User: The target is a death-on-curing family protein from Spirochaetota.

Target sequence: MRRISVGQVLLIHKYLIEVSGGVDGIRDYRLLDSAVQAPFQTFDGEDLYPGSMRKAAALCFGLIQNHPFIDGNKRIGVHVLDVFLQINGIHLQYSDEALVELGFSVADGMWGFAEILAWISRHTSDAAL

Starting nanobody, numbered sequentially: QWQLVESGGGLVQAGGSLRLSCTASGFLVSSNSMGWYRQTAGNEREWVALISIDGATFYADSVKGRFTISRDNAKNTVYLQMNSLKPEDTAVYYCTAIYYDVDDYSAIKYWGQGTPVTVSS

Folding the sequences together gives this model.
Amino acid sequence: MRRISVGQVLLIHKYLIEVSGGVDGIRDYRLLDSAVQAPFQTFDGEDLYPGSMRKAAALCFGLIQNHPFIDGNKRIGVHVLDVFLQINGIHLQYSDEALVELGFSVADGMWGFAEILAWISRHTSDAAL
Amino acid sequence: QWQLVESGGGLVQAGGSLRLSCTASGFLVSSNSMGWYRQTAGNEREWVALISIDGATFYADSVKGRFTISRDNAKNTVYLQMNSLKPEDTAVYYCTAIYYDVDDYSAIKYWGQGTPVTVSS
Repeated sequence: MRRISVGQVLLIHKYLIEVSGGVDGIRDYRLLDSAVQAPFQTFDGEDLYPGSMRKAAALCFGLIQNHPFIDGNKRIGVHVLDVFLQINGIHLQYSDEALVELGFSVADGMWGFAEILAWISRHTSDAAL
Repeated sequence: QWQLVESGGGLVQAGGSLRLSCTASGFLVSSNSMGWYRQTAGNEREWVALISIDGATFYADSVKGRFTISRDNAKNTVYLQMNSLKPEDTAVYYCTAIYYDVDDYSAIKYWGQGTPVTVSS
């Protein structure tokens, strides 16, 4: 399974700020690192988030909820989810509005881990059929 | 202008059922995120149910299994079927439409005027 590094998240975030605005900067590096690393942790030798889809959902949830950046936490959460799935062979189909909805719904507390995971399942290329 | 008009509220005894309706004008319910919120006096509005842009349905834990959100695209109307009602469900119920602006990454919520629901014990 291919992983995404904190350094890669920082590059994506910088790009998102450059193209869509906001203040660049890290609010809390420890919360950023925690959000990136936590989906790969184990308990009693078992993955807490088995499989790419669960890990992607945990990345999105952690990045938005931990709020590690000054701006762009919703944007980075949903885009890292998409990039992580792509590098692991899972391709999503979604409207731009659906991706924005995901970010806002997680940030507002309406959607948690289970709702993000279901969102991924509904937007895989196979589900569009 | 975007408008939302709720109806179907009223007084019902605990364990009873009500169906709320929300008719939209100025936009299509099939093309937007639609939802229901509720509010008790002195509190902030609480999310209840959502139909997402892709048509999936979501519920707050307090209503899951008892409430069902649906839409009728031909009537441009969203429904909230409320079953097994409890006194805690007493509130003013608001229909909402959520517009997501992809260019500036913002969300705008449009609200109806509300329909009151009272559940007596």

All structures and binding changes are computed rather than measured, reflecting how a structure prediction model rates each variant's interface.

What does Y105S in the binder's CDR3 do?

Expert: Y105S is predicted to be harmful. The tyrosine lies against target R75 and V100, whereas serine reaches only R75. Binder I53 picks up target A98 and binder Y100 gains a hydrogen bond to target E101, but these apparently cannot make up for the ring. The start remains the working design.

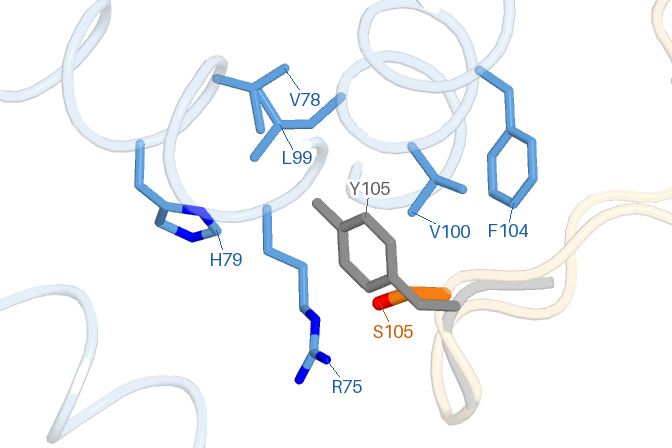
Y105S near target R75 and V100, with the old side chain gray, the new one orange and target residues blue. Dashes in these pictures mark polar contacts in a single prediction; a bond that most other predictions lack is treated as absent in the text.

User: What about S106E, next door?

Expert: This variant is expected to be a stronger binder and becomes the working design. Serine and glutamate both only graze target F104, so the contacts do not explain the gain.

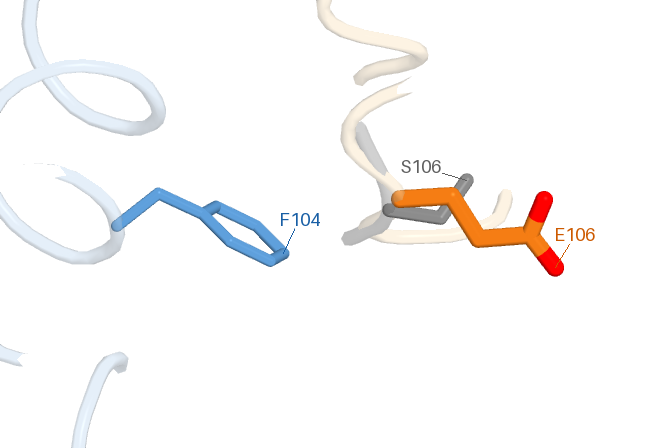
S106E beside target F104.

User: How does S52Y/V102H fare?

Expert: The pair is predicted to destabilize the complex greatly and is dropped. In the working design, S52 in CDR2 rests against target W111, and V102 in CDR3 against target D96 and E97. The variant has no reliable bound arrangement. The larger rings may crowd these sites, but neither edit can be blamed alone.

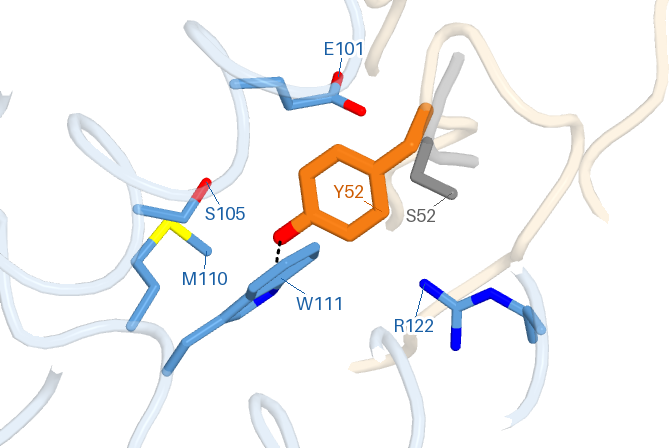
S52Y near target E101, W111 and R122.

User: And Y100R in CDR3?

Expert: It is predicted to bind far more weakly, so tyrosine stays. Binder Y100 spans target V100, E101 and F104, and with arginine the nanobody cannot be placed with confidence. Although arginine could in principle pair with E101, a flexible, charged chain is probably a poor substitute for a ring against valine and phenylalanine.

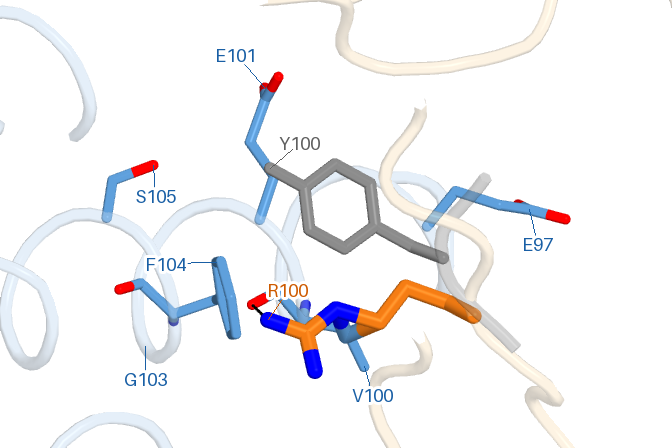
Y100R among target V100, E101 and F104.

User: What happens with S52D/I53Y/D54G in CDR2?

Expert: These edits are predicted to be very harmful and are not kept. Beforehand, binder S52 touches target W111, while binder I53 lies against target E97 and E101, with a backbone hydrogen bond to the latter. Binder D54 forms a salt bridge with target R122 and a hydrogen bond with H123. Glycine cannot supply those side-chain bonds, but with no dependable structure for the variant, each edit's share is unknown.

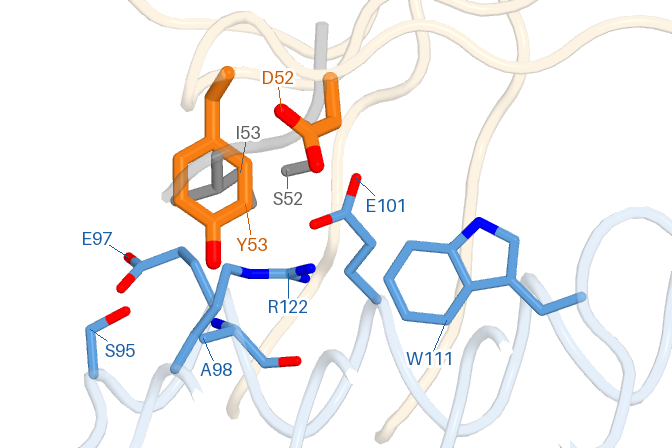
I53Y and S52D near target E97, E101 and W111.

User: What about S33N/S52T/A107T, one edit in each CDR?

Expert: The result is expected to be a much weaker binder, leaving the working design unchanged. Binder S33 hydrogen-bonds to target E101, while binder S52 and A107 meet target W111 and F104, respectively. The new contacts are uncertain. Each edit enlarges a small side chain, so space may be tight at one or more sites.

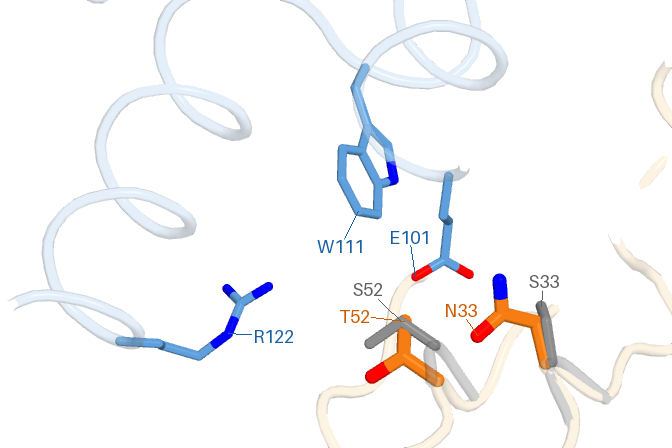
S33N and S52T near target E101 and W111, with the variant laid onto the earlier design's pose.

User: And S52Y/A107L?

Expert: Much weaker binding is predicted, and the pair is set aside. Bulky residues replace the small ones facing target W111 and F104, and no convincing complex emerges. Both trials containing S52Y fare badly, which suggests limited room there, though neither tests it alone.

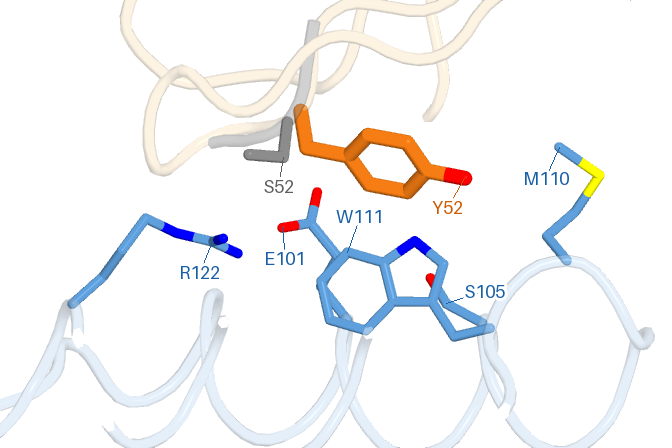
S52Y beside target M110, W111 and R122.

User: What does V102N do by itself?

Expert: V102N is predicted to destabilize the complex severely, so valine stays. Valine sits against target D96 and E97, while asparagine leaves both and touches target V100. Even acidic residues offer carbon atoms to pack against, and a compact nonpolar side chain may fit those better than an amide.

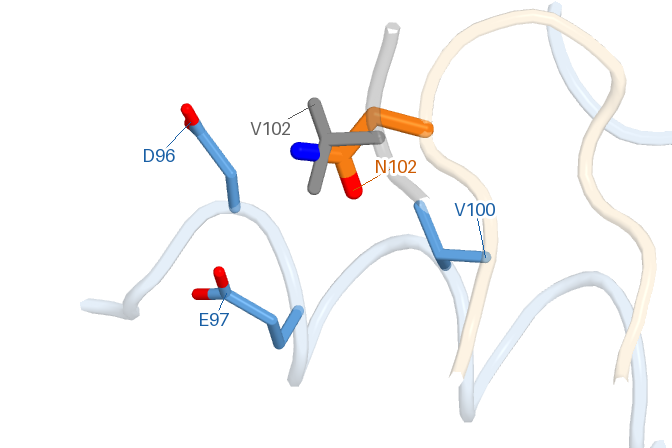
V102N with target D96, E97 and V100.

User: Does E106D make a difference?

Expert: Yes, it is predicted to bind more weakly, and glutamate is retained. Glutamate only brushes target F104, and aspartate brushes V100 and F104. Nearby, binder Y105 loses its packing against target K74 and F104. Binder Y100 and Y105 gain hydrogen bonds to target E101 and H79, respectively, and binder K109 meets target F104. Since the charge is unchanged, the shorter chain may act by altering how CDR3 sits.

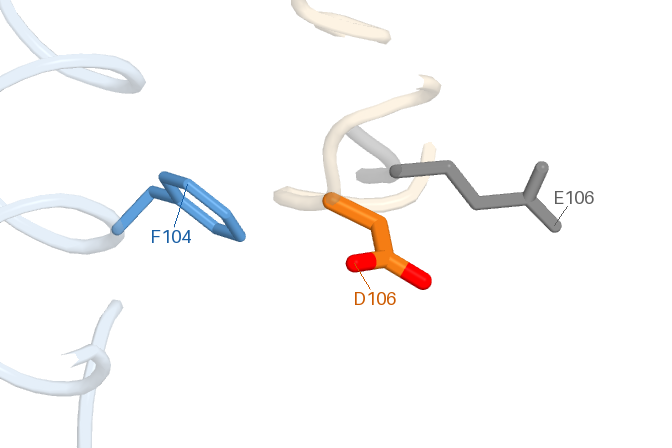
E106D next to target F104.

User: How about S52A/F58S in CDR2?

Expert: Together they are predicted to stabilize the complex, and both join the working design. Alanine keeps the contact with target W111. At binder position 58, a ring lying against target W111 and E115 gives way to a serine that hydrogen-bonds to W111. Binder L50 now reaches W111 too, and binder K109 forms a salt bridge with target D108, although binder D54 loses its packing on target H123. The smaller residues may let the surfaces settle together, but the credit cannot be divided.

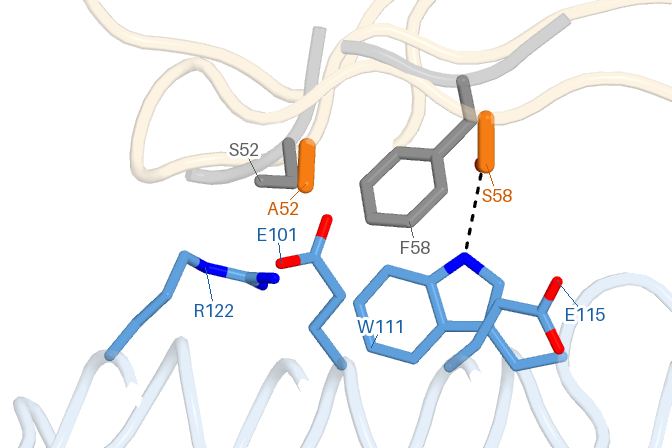
S52A and F58S around target W111 and E115.

User: What comes of D54N/A107V?

Expert: This pair is predicted to be very harmful and is dropped. Binder D54 pairs with the positive charge of target R122, and binder A107 lies against target F104. The variant's placement is unreliable, so the cause could be the lost charge, the bulkier valine or both.

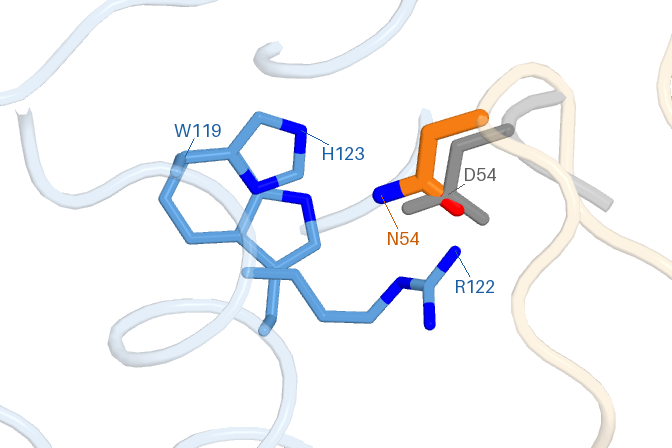
D54N near target R122 and H123.

User: And Y105F?

Expert: It is predicted to be harmless but no real gain, so the working design keeps tyrosine. Both rings contact target K74, R75 and V100. Phenylalanine trades target F104 for V78, and binder D104 adds a backbone hydrogen bond to target R75. Taken with Y105S, this suggests that the ring matters more than its hydroxyl.

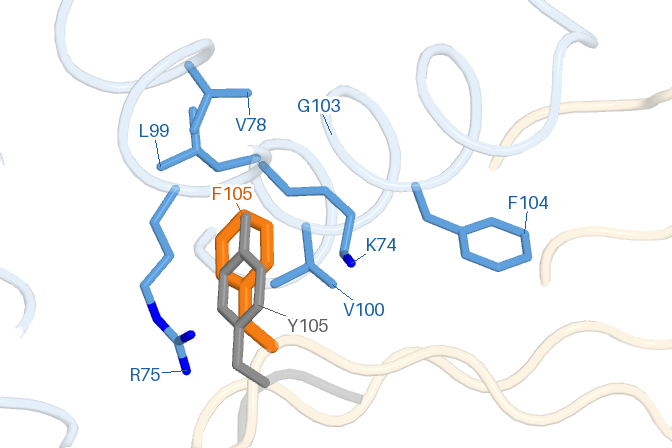
Y105F among target K74, R75, V78 and V100.

User: What does L50I/Y100D/Y105D do?

Expert: The variant is expected to be a far weaker binder and is not carried forward. Binder L50 in CDR2 rests on target M110 and W111, and both tyrosines touch target V100 and F104. No trustworthy arrangement is found after the edits. Putting carboxylates against this nonpolar patch is probably costly, though L50I may contribute.

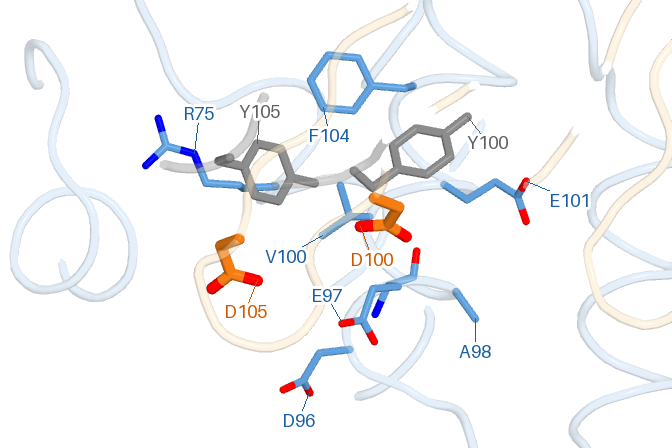
Y105D and Y100D near target R75, V100 and F104, with the variant overlaid on the earlier design's pose.

User: What about S58K?

Expert: Lysine is predicted to destabilize the complex greatly, so serine stays. In place of the hydrogen bond to target W111, lysine makes a salt bridge with target E115 and a hydrogen bond to the backbone of M110. Binder D54 also regains target H123. However, binder L50 loses target W111, and binder K109 loses its salt bridge with target D108. The new bonds may come at the expense of the wider fit.

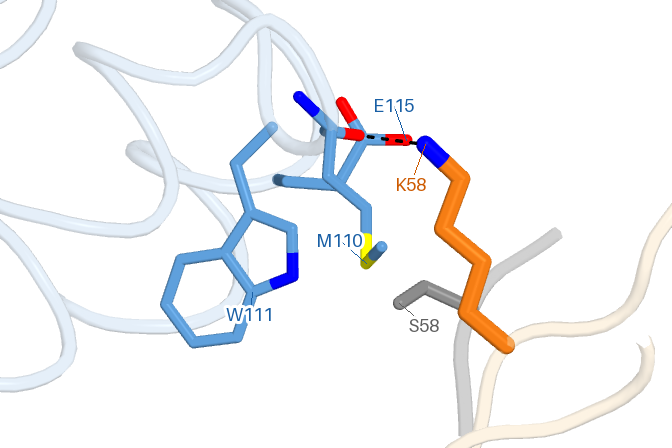
S58K with target M110, W111 and E115.

User: How does S33A/V102P/Y105F compare?

Expert: It is predicted to bind about as tightly, and the working design stands. Alanine gives up serine's hydrogen bond and scarcely reaches target E101. Proline keeps valine's contacts with target D96 and E97, and phenylalanine adds target V78 to the tyrosine's contacts. The hydrogen bond seems dispensable here, although gains and losses could be cancelling.

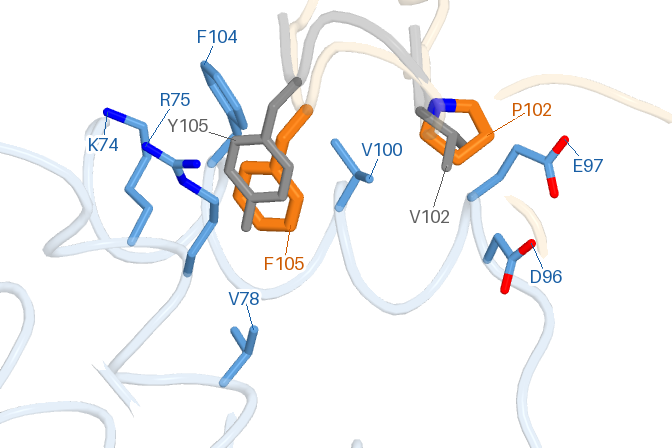
Y105F and V102P near target V78, D96, E97 and V100.

User: And I53L/Y105F/A107G?

Expert: This combination is predicted to be helpful and becomes the working design. Leucine preserves isoleucine's contacts with target E97 and E101, including the backbone hydrogen bond. Binder F105 keeps target K74, R75 and V100, leaves F104 and reaches the nonpolar V78 and L99. Glycine only skims target F104, where alanine packed, but binder I98 now meets that ring. Binder Y37 and Y100 gain hydrogen bonds to target D108 and E101, respectively. Y105F alone makes little difference, so the gain probably involves one or both of the other edits.

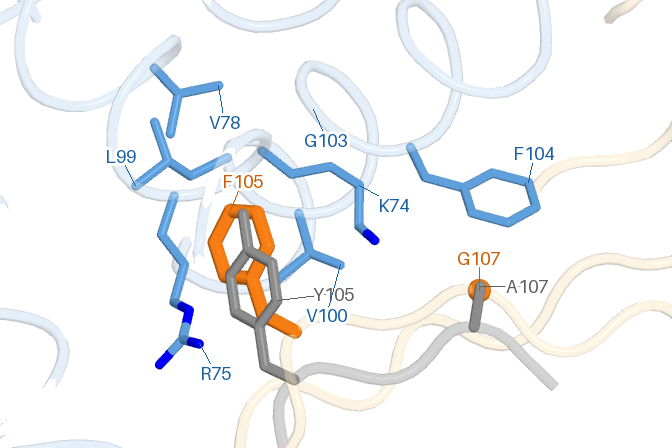
Y105F and A107G among target V78, L99, V100 and F104.

User: What happens with D54Y/A56L in CDR2?

Expert: The variant is predicted to bind far more weakly and is not kept. Binder D54 and A56 both touch target R122, with D54 supplying a salt bridge. The edits remove that charge and add bulk. Either could be responsible, and the variant has no reliable structure to settle it.

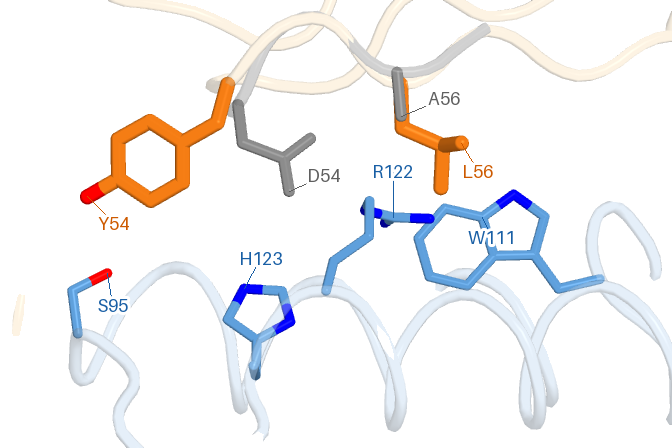
D54Y and A56L near target R122 and H123, with the variant placed on the earlier design's pose.

User: Which design is best overall?

Expert: The one carrying S52A/I53L/F58S/Y105F/S106E/A107G. It is expected to be a much stronger binder than the start, and its interface is predicted with confidence.

Final sequence: QWQLVESGGGLVQAGGSLRLSCTASGFLVSSNSMGWYRQTAGNEREWVALIALDGATSYADSVKGRFTISRDNAKNTVYLQMNSLKPEDTAVYYCTAIYYDVDDFEGIKYWGQGTPVTVSS

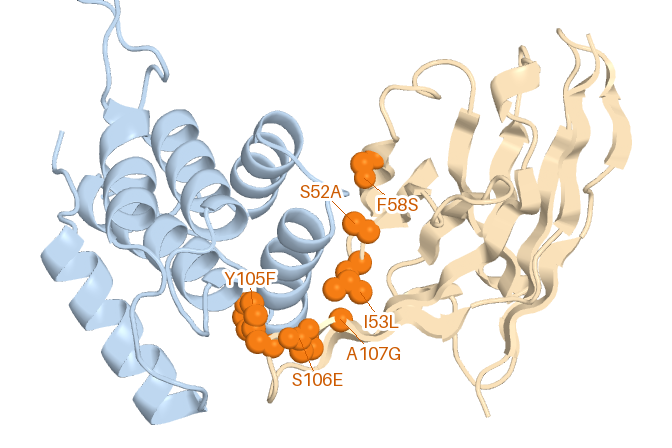
The whole final complex, with the target pale blue, the binder pale orange and side chains that differ from the start as orange spheres.

User: What does this target want from a binder?

Expert: In CDR3, the predictions favor aromatic rings at binder positions 100 and 105, covering the helical surface around target V78, V100 and F104. A compact nonpolar residue suits binder position 102. Glutamate is preferred at 106, and in the final model it forms a salt bridge with target K74.

In CDR2, they favor alanine at 52 and serine at 58 together, near target W111, with leucine at 50 against target M110 and W111. Binder position 53 accepts isoleucine or leucine, and aspartate at 54 complements target R122. Binder K64 and K109 add salt bridges to target E115 and D108.

The edits most clearly disfavored, each tested alone, are Y100R, V102N and S58K, followed by Y105S and E106D. The predictions also argue against enlarging binder positions 52 and 107 or removing the charge at 54, though that evidence comes only from combined edits.